Swap by swap: a helical minibinder against a response regulator from Aliikangiella

The target is a response regulator from Aliikangiella, possibly one domain of it.

Target sequence: MHLLVADDNEINLRVACAYLKALGIPAESIHTASNGREATELCDQQDFDLIFMDIQMPEVDGIEATRQILKNKEIKPAIVALTANTSEEAEREYRKAGMQMVLHKPVNKSAFMSALKLAQTT

Starting binder: SLEINLAVLRQLELNERKVLRKAMAKAKSPEERERVIRERRSEFGDVISHFMREVRELRRARREAQQ

Modelled complex:
């Protein structure tokens, strides 16, 4: 299983990795991107089973990155939004872009576990 | 770096505090509240233990590389 975590904040990337490692994910299976462009470029180079996509990133945001990845990939990753925005309107927008799950910040170990279970059943 | 590791620890603690508060607000009985507290402590302790083991291993490796 190959995972991608995309967030423009290094602390957020490290926190997500800490939760994933506590869930038994090997460090070598976890890839990180510091912006939406880097996330899209990594997806062009390899297939990921699951992507944790922060929404608010400069230049290429998580919604636009999601659209590009899902348009360009024959084997589609499961994409999970990470967001502080709790509005139902935002959640509908994320799901319209093709995100399969929305995790509201602050996230925890069980939230990441739910996303991992989703990726394992698809 | 040490500064980044401390910031990660602070963020993990803040996350746990918010999650616990939210779960406690949804608990419908004293028994449910006790269960939530036990589960949150166990999960948080596990995450912190894994993270701290990694930090200690990196510090040990740096000491050995400097010898």
């Amino acid at each position: 299983m190959h995972l991608l975590v995309a967030d423009d904040n290094e602390i957020n990337l490290r926190v997500a990795c800490a939760y994933l490692k506590a869930l038994g994910i090997p460090a070598e299976s976890i890839h990180t991107a510091s912006n939406g462009r880097e996330a899209t470029e990594l997806c062009d180079q390899q297939d990921f089973d699951l992507i944790f996509m922060d929404i608010q990133m400069p230049e290429v945001d998580g919604i636009e990155a999601t659209r590009q990845i899902l348009k360009n990939k024959e084997i589609k990753p499961a994409i999970v939004a990470l967001t502080a925005n709790t509005s139902e309107e935002a959640e509908r927008e994320y799901r319209k872009a093709g995100m399969q799950m929305v995790l509201h910040k602050p996230v925890n170990k069980s939230a990441f576990m739910s996303a991992l279970k989703l990726a394992q059943t698809t | 770096s040490l500064e980044i590791n401390l910031a990660v620890l602070r963020q993990l603690e803040l996350n746990e505090r918010k999650v616990l508060r939210k779960a406690m607000a949804k608990a419908k009985s004293p028994e449910e509240r006790e269960r939530v507290i036990r589960e949150r402590r166990s999960e948080f302790g596990d995450v912190i233990s894994h993270f701290m083991r990694e930090v200690r291993e990196l510090r040990r490796a740096r000491r050995e590389a400097q010898q």

Every structure and every binding outcome here was computed, and nothing was measured in a lab.

The first mutant took the starting design as the reference and combined L12P, N15D and K18E, all on the binder's first helix. Leu12 had rested against the target's Tyr19, Asn15 had hydrogen-bonded to Tyr19 and the backbone of Val107 while touching Pro106, and Lys18 had also lain on Pro106. What the three swaps did to predicted binding was weaken it severely, so the starting design stayed the reference. The model found no reliable placement for the mutant. Proline tends to break helices, which may be part of the reason.

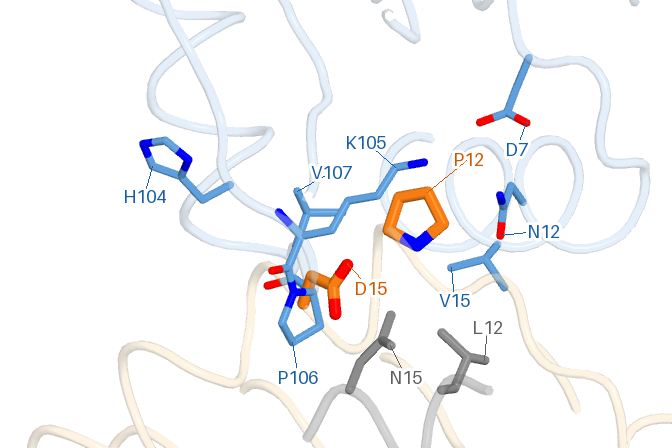
Close-up of L12P and N15D laid onto the earlier design's pose, with the old side chains gray, the new ones orange and the target's residues, including Tyr-facing neighbors Val15, Pro106 and Val107, blue. Dashes in these pictures mark polar contacts in a single prediction; the discussion ignores those that don't recur across predictions.

The next mutant carried V8W, K18Y and E43Q. Val8 had nestled among the target's Ile11, Arg14 and Val15, and Lys18 had covered Pro106. Glu43, on the second helix, had touched Lys109 and hydrogen-bonded to the backbone of Lys109 and Ser110. According to the prediction, this variant bound the target far worse than the reference, which was kept. Its pose was unreliable too. Tryptophan is much bulkier than valine and may not have fitted at position 8.

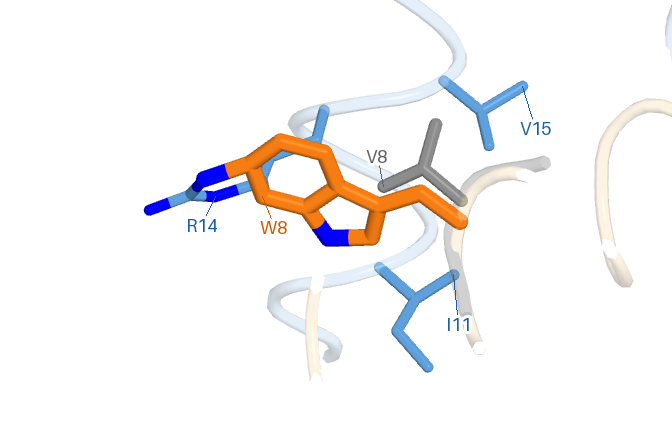
Close-up of V8W beside the target's Ile11, Arg14 and Val15.

Then came N5R, L12P, R40L and E43D. Asn5 had only grazed the target's Arg14, and Arg40 had come no closer to Asn108 and Ser110. Leu12 had its Tyr19 contact, and Glu43 its hold on Lys109 and Ser110. The short version for the four together: likely much worse binding, and the reference stood. Again no trustworthy pose emerged. N5R may have set two positive charges against each other, at binder position 5 and target Arg14.

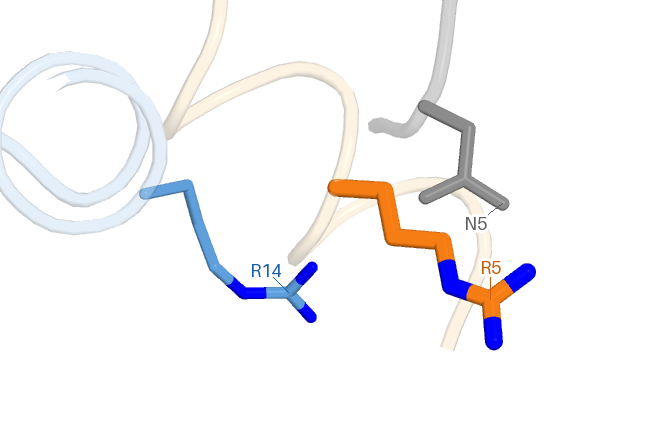
Close-up of N5R laid onto the earlier design's pose, near the target's Arg14.

Another mutant paired L12W with H50R and F51Y on the second helix. Leu12 had touched Tyr19, His50 had sat on the target's Ala22, and Phe51 had been only loosely near Ala18. What this set did to predicted binding was weaken it severely, and it was dropped. The model could not settle the binder on the target. Tryptophan's extra bulk at position 12 is one plausible cause.

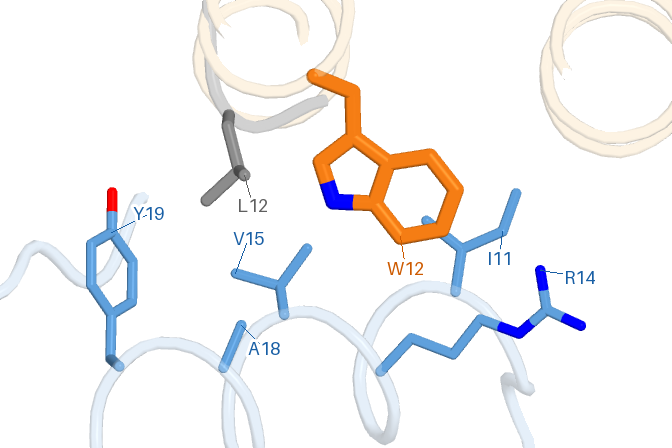
Close-up of L12W with the target's Ile11, Arg14, Val15, Ala18 and Tyr19.

N15L and D46F were tried next. Asn15 had supplied the hydrogen bonds to Tyr19 and the Val107 backbone, plus contact with Pro106, while Asp46 had lain at the edge of Lys109. According to the prediction, the double mutant bound far worse than the reference, which did not change. No dependable pose came out. Leucine's side chain cannot hydrogen-bond, so asparagine's polar contacts were probably missed.

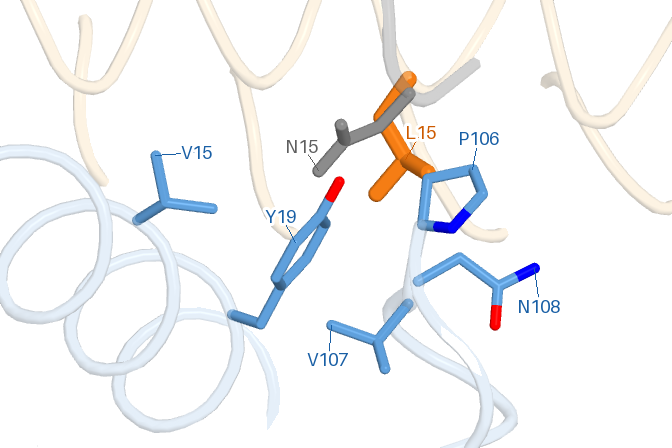
Close-up of N15L laid onto the earlier design's pose, with the target's Val15, Tyr19, Pro106, Val107 and Asn108.

The following mutant held L12S, K18E, H50Y and E54F. Leu12 had met Tyr19, Lys18 Pro106 and His50 Ala22, while Glu54 had formed a salt bridge with the target's Lys21. The short version for this group: likely much worse binding, with nothing carried forward. The pose was again undefined. Phenylalanine has no charge to offer Lys21, which may have contributed.

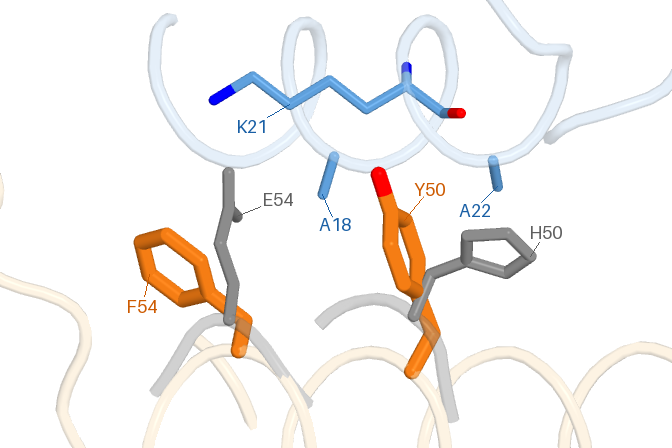
Close-up of H50Y and E54F laid onto the earlier design's pose, with the target's Ala18, Lys21 and Ala22.

I4D, A7D, Q11Y and K18E all fell on the first helix. Ile4 had brushed the target's Glu10, Ile11 and Arg14, Ala7 had touched Ile11, Gln11 had covered Ile11 and Val15, and Lys18 had met Pro106. What these swaps did to predicted binding was weaken it severely, leaving the reference in place. The model gave no reliable pose. Tyrosine is larger than glutamine and may have crowded position 11.

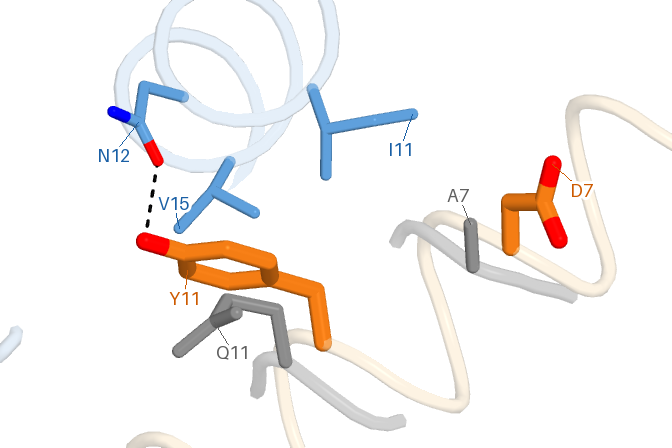
Close-up of A7D and Q11Y with the target's Ile11, Asn12 and Val15.

E43N and E54L made a smaller set. Glu43 had held the backbone of Lys109 and Ser110, and Glu54 had been paired with Lys21. According to the prediction, the mutant bound far worse than the reference and was set aside. Its placement was uncertain. Leucine cannot form a salt bridge, so losing the partner for Lys21 is a reasonable suspect.

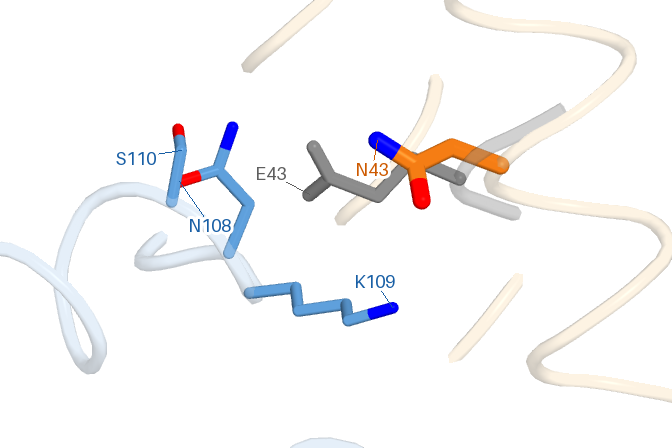
Close-up of E43N laid onto the earlier design's pose, with the target's Asn108, Lys109 and Ser110.

Next were R40F, D46A and E54V. Arg40 had been loosely near Asn108 and Ser110, Asp46 had skirted Lys109, and Glu54 had bridged to Lys21. The short version for the trio: likely much worse binding, and no new reference. No firm pose was found. Valine, like the other oily residues tried at 54, leaves Lys21 without a charged partner.

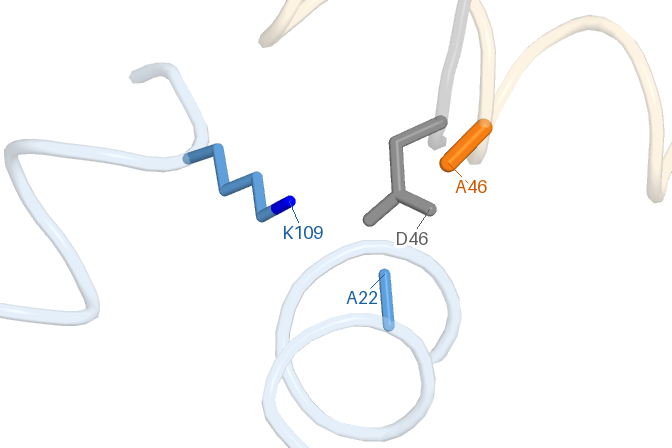
Close-up of D46A with the target's Ala22 and Lys109.

V8A, V19I, R40L and E43R followed. Val8 had touched Ile11, Arg14 and Val15, Val19 had touched Asn108, Arg40 had stayed loosely near Asn108 and Ser110, and Glu43 had gripped Lys109 and Ser110. What the combination did to predicted binding was weaken it severely, so it was discarded. The pose could not be trusted. Alanine offers less oily surface than valine, perhaps too little at position 8.

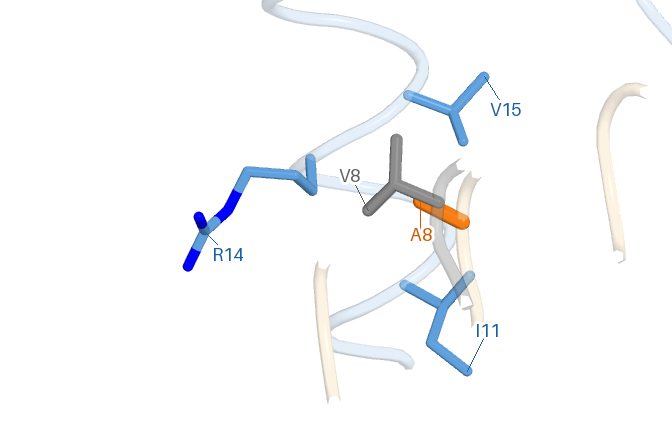
Close-up of V8A with the target's Ile11, Arg14 and Val15.

A7K and L9A came as a pair. Ala7 had touched the target's Ile11, while Leu9 had made no steady contact with the target. According to the prediction, this mutant bound better than the reference, and it became the new reference with both swaps kept. Lys7 still lay against Ile11, and Ala9 still touched nothing on the target. The contacts do not explain the gain.

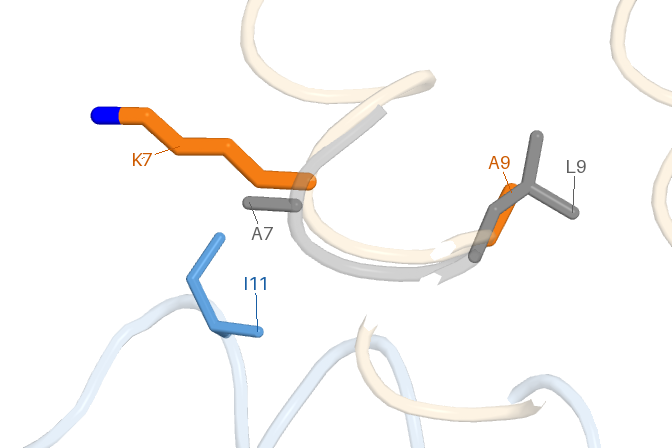
Close-up of A7K and L9A near the target's Ile11.

On that new reference, V8W, R40T and E43Q were combined. Val8 and Arg40 had kept their earlier neighbors, and Glu43 now also hydrogen-bonded to Ser110's side chain. The short version for the three: likely much worse binding, so the reference held. The pose was lost. V8W and E43Q had fared just as badly together before, and tryptophan's size remains a plausible problem.

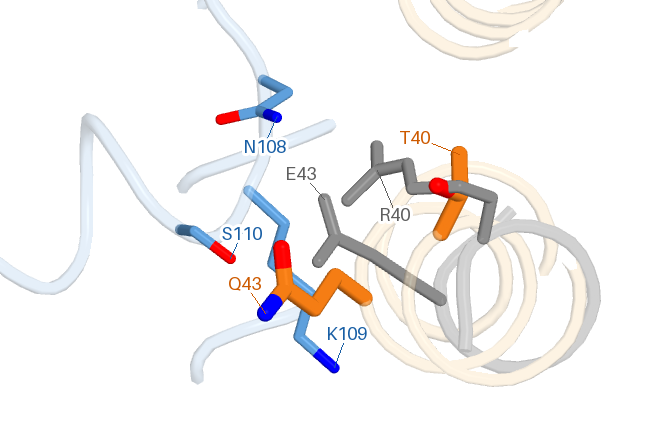
Close-up of R40T and E43Q laid onto the earlier design's pose, with the target's Asn108, Lys109 and Ser110.

Another mutant carried K22Q, R40E, E43N and G45R. Lys22 had only skimmed the target's Pro106, Arg40 had been near Asn108 and Ser110, Glu43 had held Lys109 and Ser110, and Gly45 had touched nothing steadily. What the four did to predicted binding was strengthen it, and all were carried forward. Glu40 hydrogen-bonded to Asn108, and Val19 gained contact with Pro106. Asn43 kept touching Lys109 but lost its hydrogen bonds, while positions 22 and 45 were little changed. The new polar contact at Asn108 may have helped offset that loss.

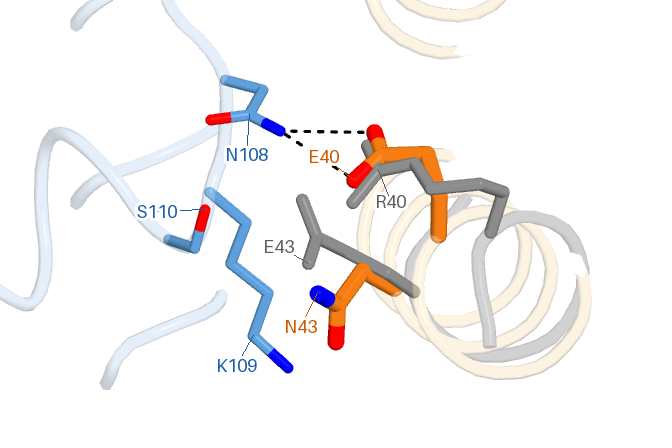
Close-up of R40E and E43N with the target's Asn108, Lys109 and Ser110.

I4T, L12K, N43A and D46N were then tried on this improved reference. Ile4 now lay on the target's Arg14, Leu12 on Ala18 and Tyr19, and Asn43 on Lys109, with Asp46 in a salt bridge to Lys109. According to the prediction, the mutant bound far worse than the reference and was dropped. No reliable pose remained. Lysine's charge probably suits the greasy spot at position 12 poorly.

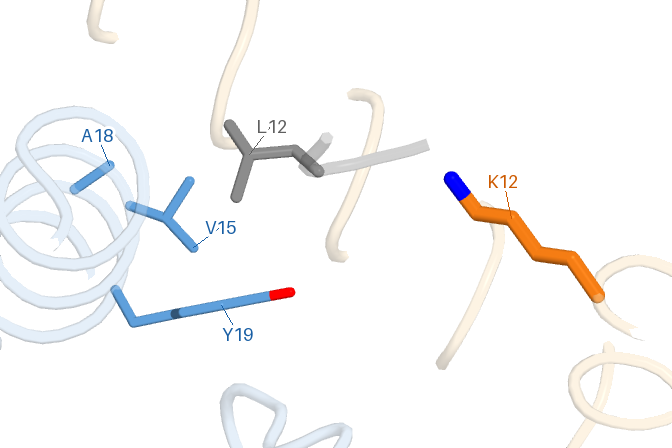
Close-up of L12K laid onto the earlier design's pose, with the target's Val15, Ala18 and Tyr19.

E16D, K18T and A23K returned to the first helix. Glu16 and Ala23 had made no steady contact, and Lys18 had touched Pro106. The short version for this set: likely better binding, and it became the reference. Thr18 kept the Pro106 contact, Asp16 came loosely near Asn108, and Lys23 hydrogen-bonded to the target's Ser110. That added bond may account for some of the gain, though the swaps were not separated.

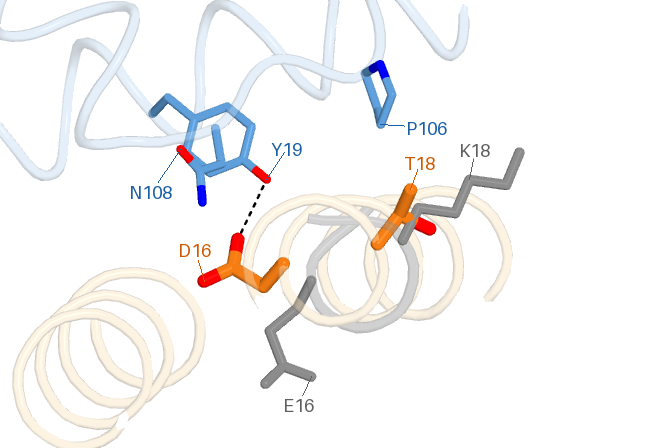
Close-up of E16D and K18T with the target's Tyr19, Pro106 and Asn108.

Q11I, N15I and D46S came next. Gln11 had covered Ile11 and Val15, Asn15 had touched Pro106 and hydrogen-bonded to the Val107 backbone, and Asp46 had bridged to Lys109. What the trio did to predicted binding was weaken it severely, so the reference stayed. The pose was not dependable. Isoleucine's side chain, like leucine's before it, cannot replace asparagine's hydrogen bond.

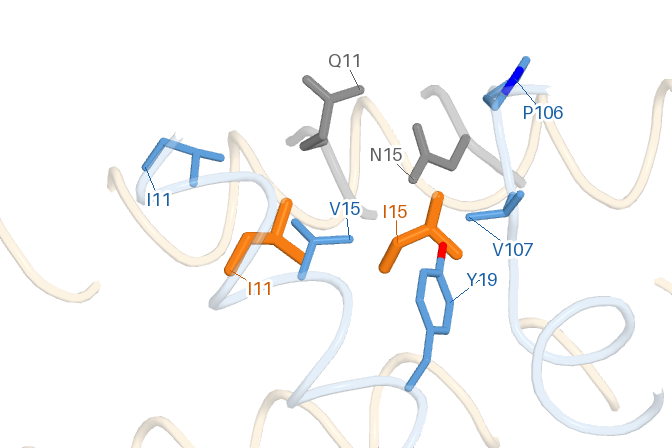
Close-up of Q11I and N15I laid onto the earlier design's pose, with the target's Ile11, Val15, Tyr19, Pro106 and Val107.

L12M, K23N and H50W were tested together. Leu12 had touched Ala18 and Tyr19, Lys23 had hydrogen-bonded to Ser110, and His50 had rested on Ala22. According to the prediction, this mutant bound far worse than the reference and was rejected. Met12 actually gained contact with Val15 and a hydrogen bond from its own backbone to Tyr19. But Asn23 lost Ser110, Trp50 moved from Ala22 to Ala18, Val19 left Pro106 and Val47 left Ala22. Those losses may have outweighed the gains.

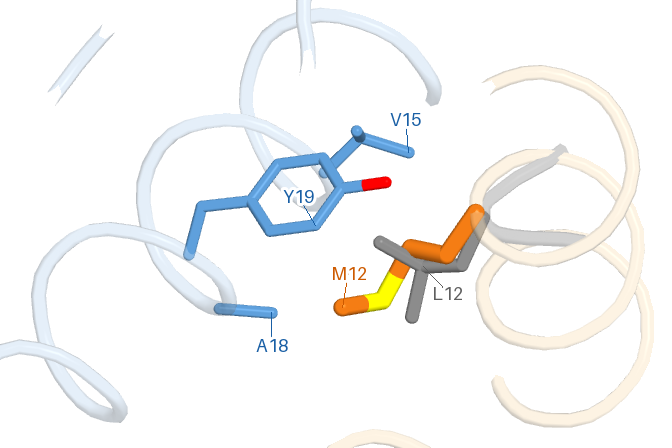
Close-up of L12M with the target's Val15, Ala18 and Tyr19.

D16N, N43Y and V47W formed another set. Asp16 had been loosely near Asn108, Asn43 had touched Lys109, and Val47 had lain against Tyr19, Ala22 and Lys109. The short version for the three: likely much worse binding, with the reference unchanged. Asn16 gained a hydrogen bond to Tyr19, Tyr43 reached Ser110 as well as Lys109, and Leu12 added Val15. Trp47, however, had no steady contact, His50 left Ala22, and Glu54 lost its salt bridge to Lys21. Tryptophan may simply be too large for valine's place.

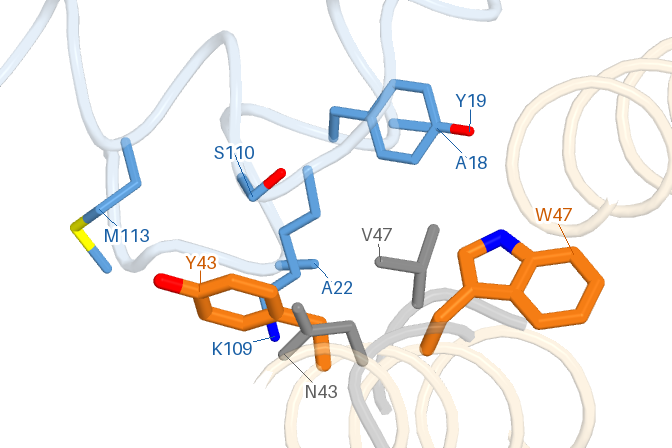
Close-up of N43Y and V47W with the target's Ala18, Tyr19, Ala22, Lys109, Ser110 and Met113.

The overall best was the mutant that added E16D, K18T and A23K to the two earlier accepted sets. It is predicted to bind far better than the starting design.

Final binder: SLEINLKVARQLELNDRTVLRQKMAKAKSPEERERVIREERSNFRDVISHFMREVRELRRARREAQQ

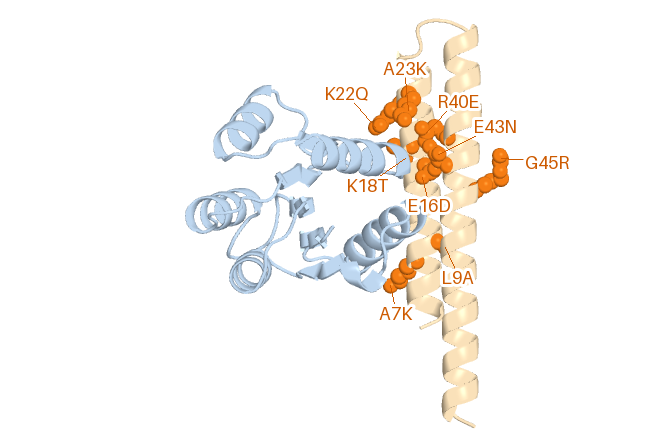
The whole final complex, with the target pale blue, the binder pale orange and the side chains that differ from the start shown as orange spheres.

For this target, the predictions favor a two-helix binder with a modest oily core and polar or charged residues around it. On the first helix, keep valine at 8 and leucine at 12, facing Ile11, Val15, Ala18 and Tyr19. Alanine and tryptophan both failed at 8, as did proline, tryptophan, serine, lysine and methionine at 12, though always alongside other swaps. Keep glutamine at 11, and asparagine at 15 for the Val107 backbone; aspartate, leucine and isoleucine at 15 all sat in failed sets. Threonine at 18 can cover Pro106, and lysine at 23 can reach Ser110.

On the second helix, the favored pattern is negative charge facing the target's lysines: aspartate at 46 for Lys109 and glutamate at 54 for Lys21. Every replacement tried at either position came in a losing set. Glutamate at 40 can bond to Asn108. Keep valine at 47 and histidine at 50, where larger residues appeared only in failures. Position 43 is less clear, since asparagine appeared in both a losing and a winning set. Avoid oily side chains where a salt bridge or hydrogen bond is needed, and avoid bulky ones in the valine positions. Because nearly every swap was tested in company, these are leanings rather than proven single effects.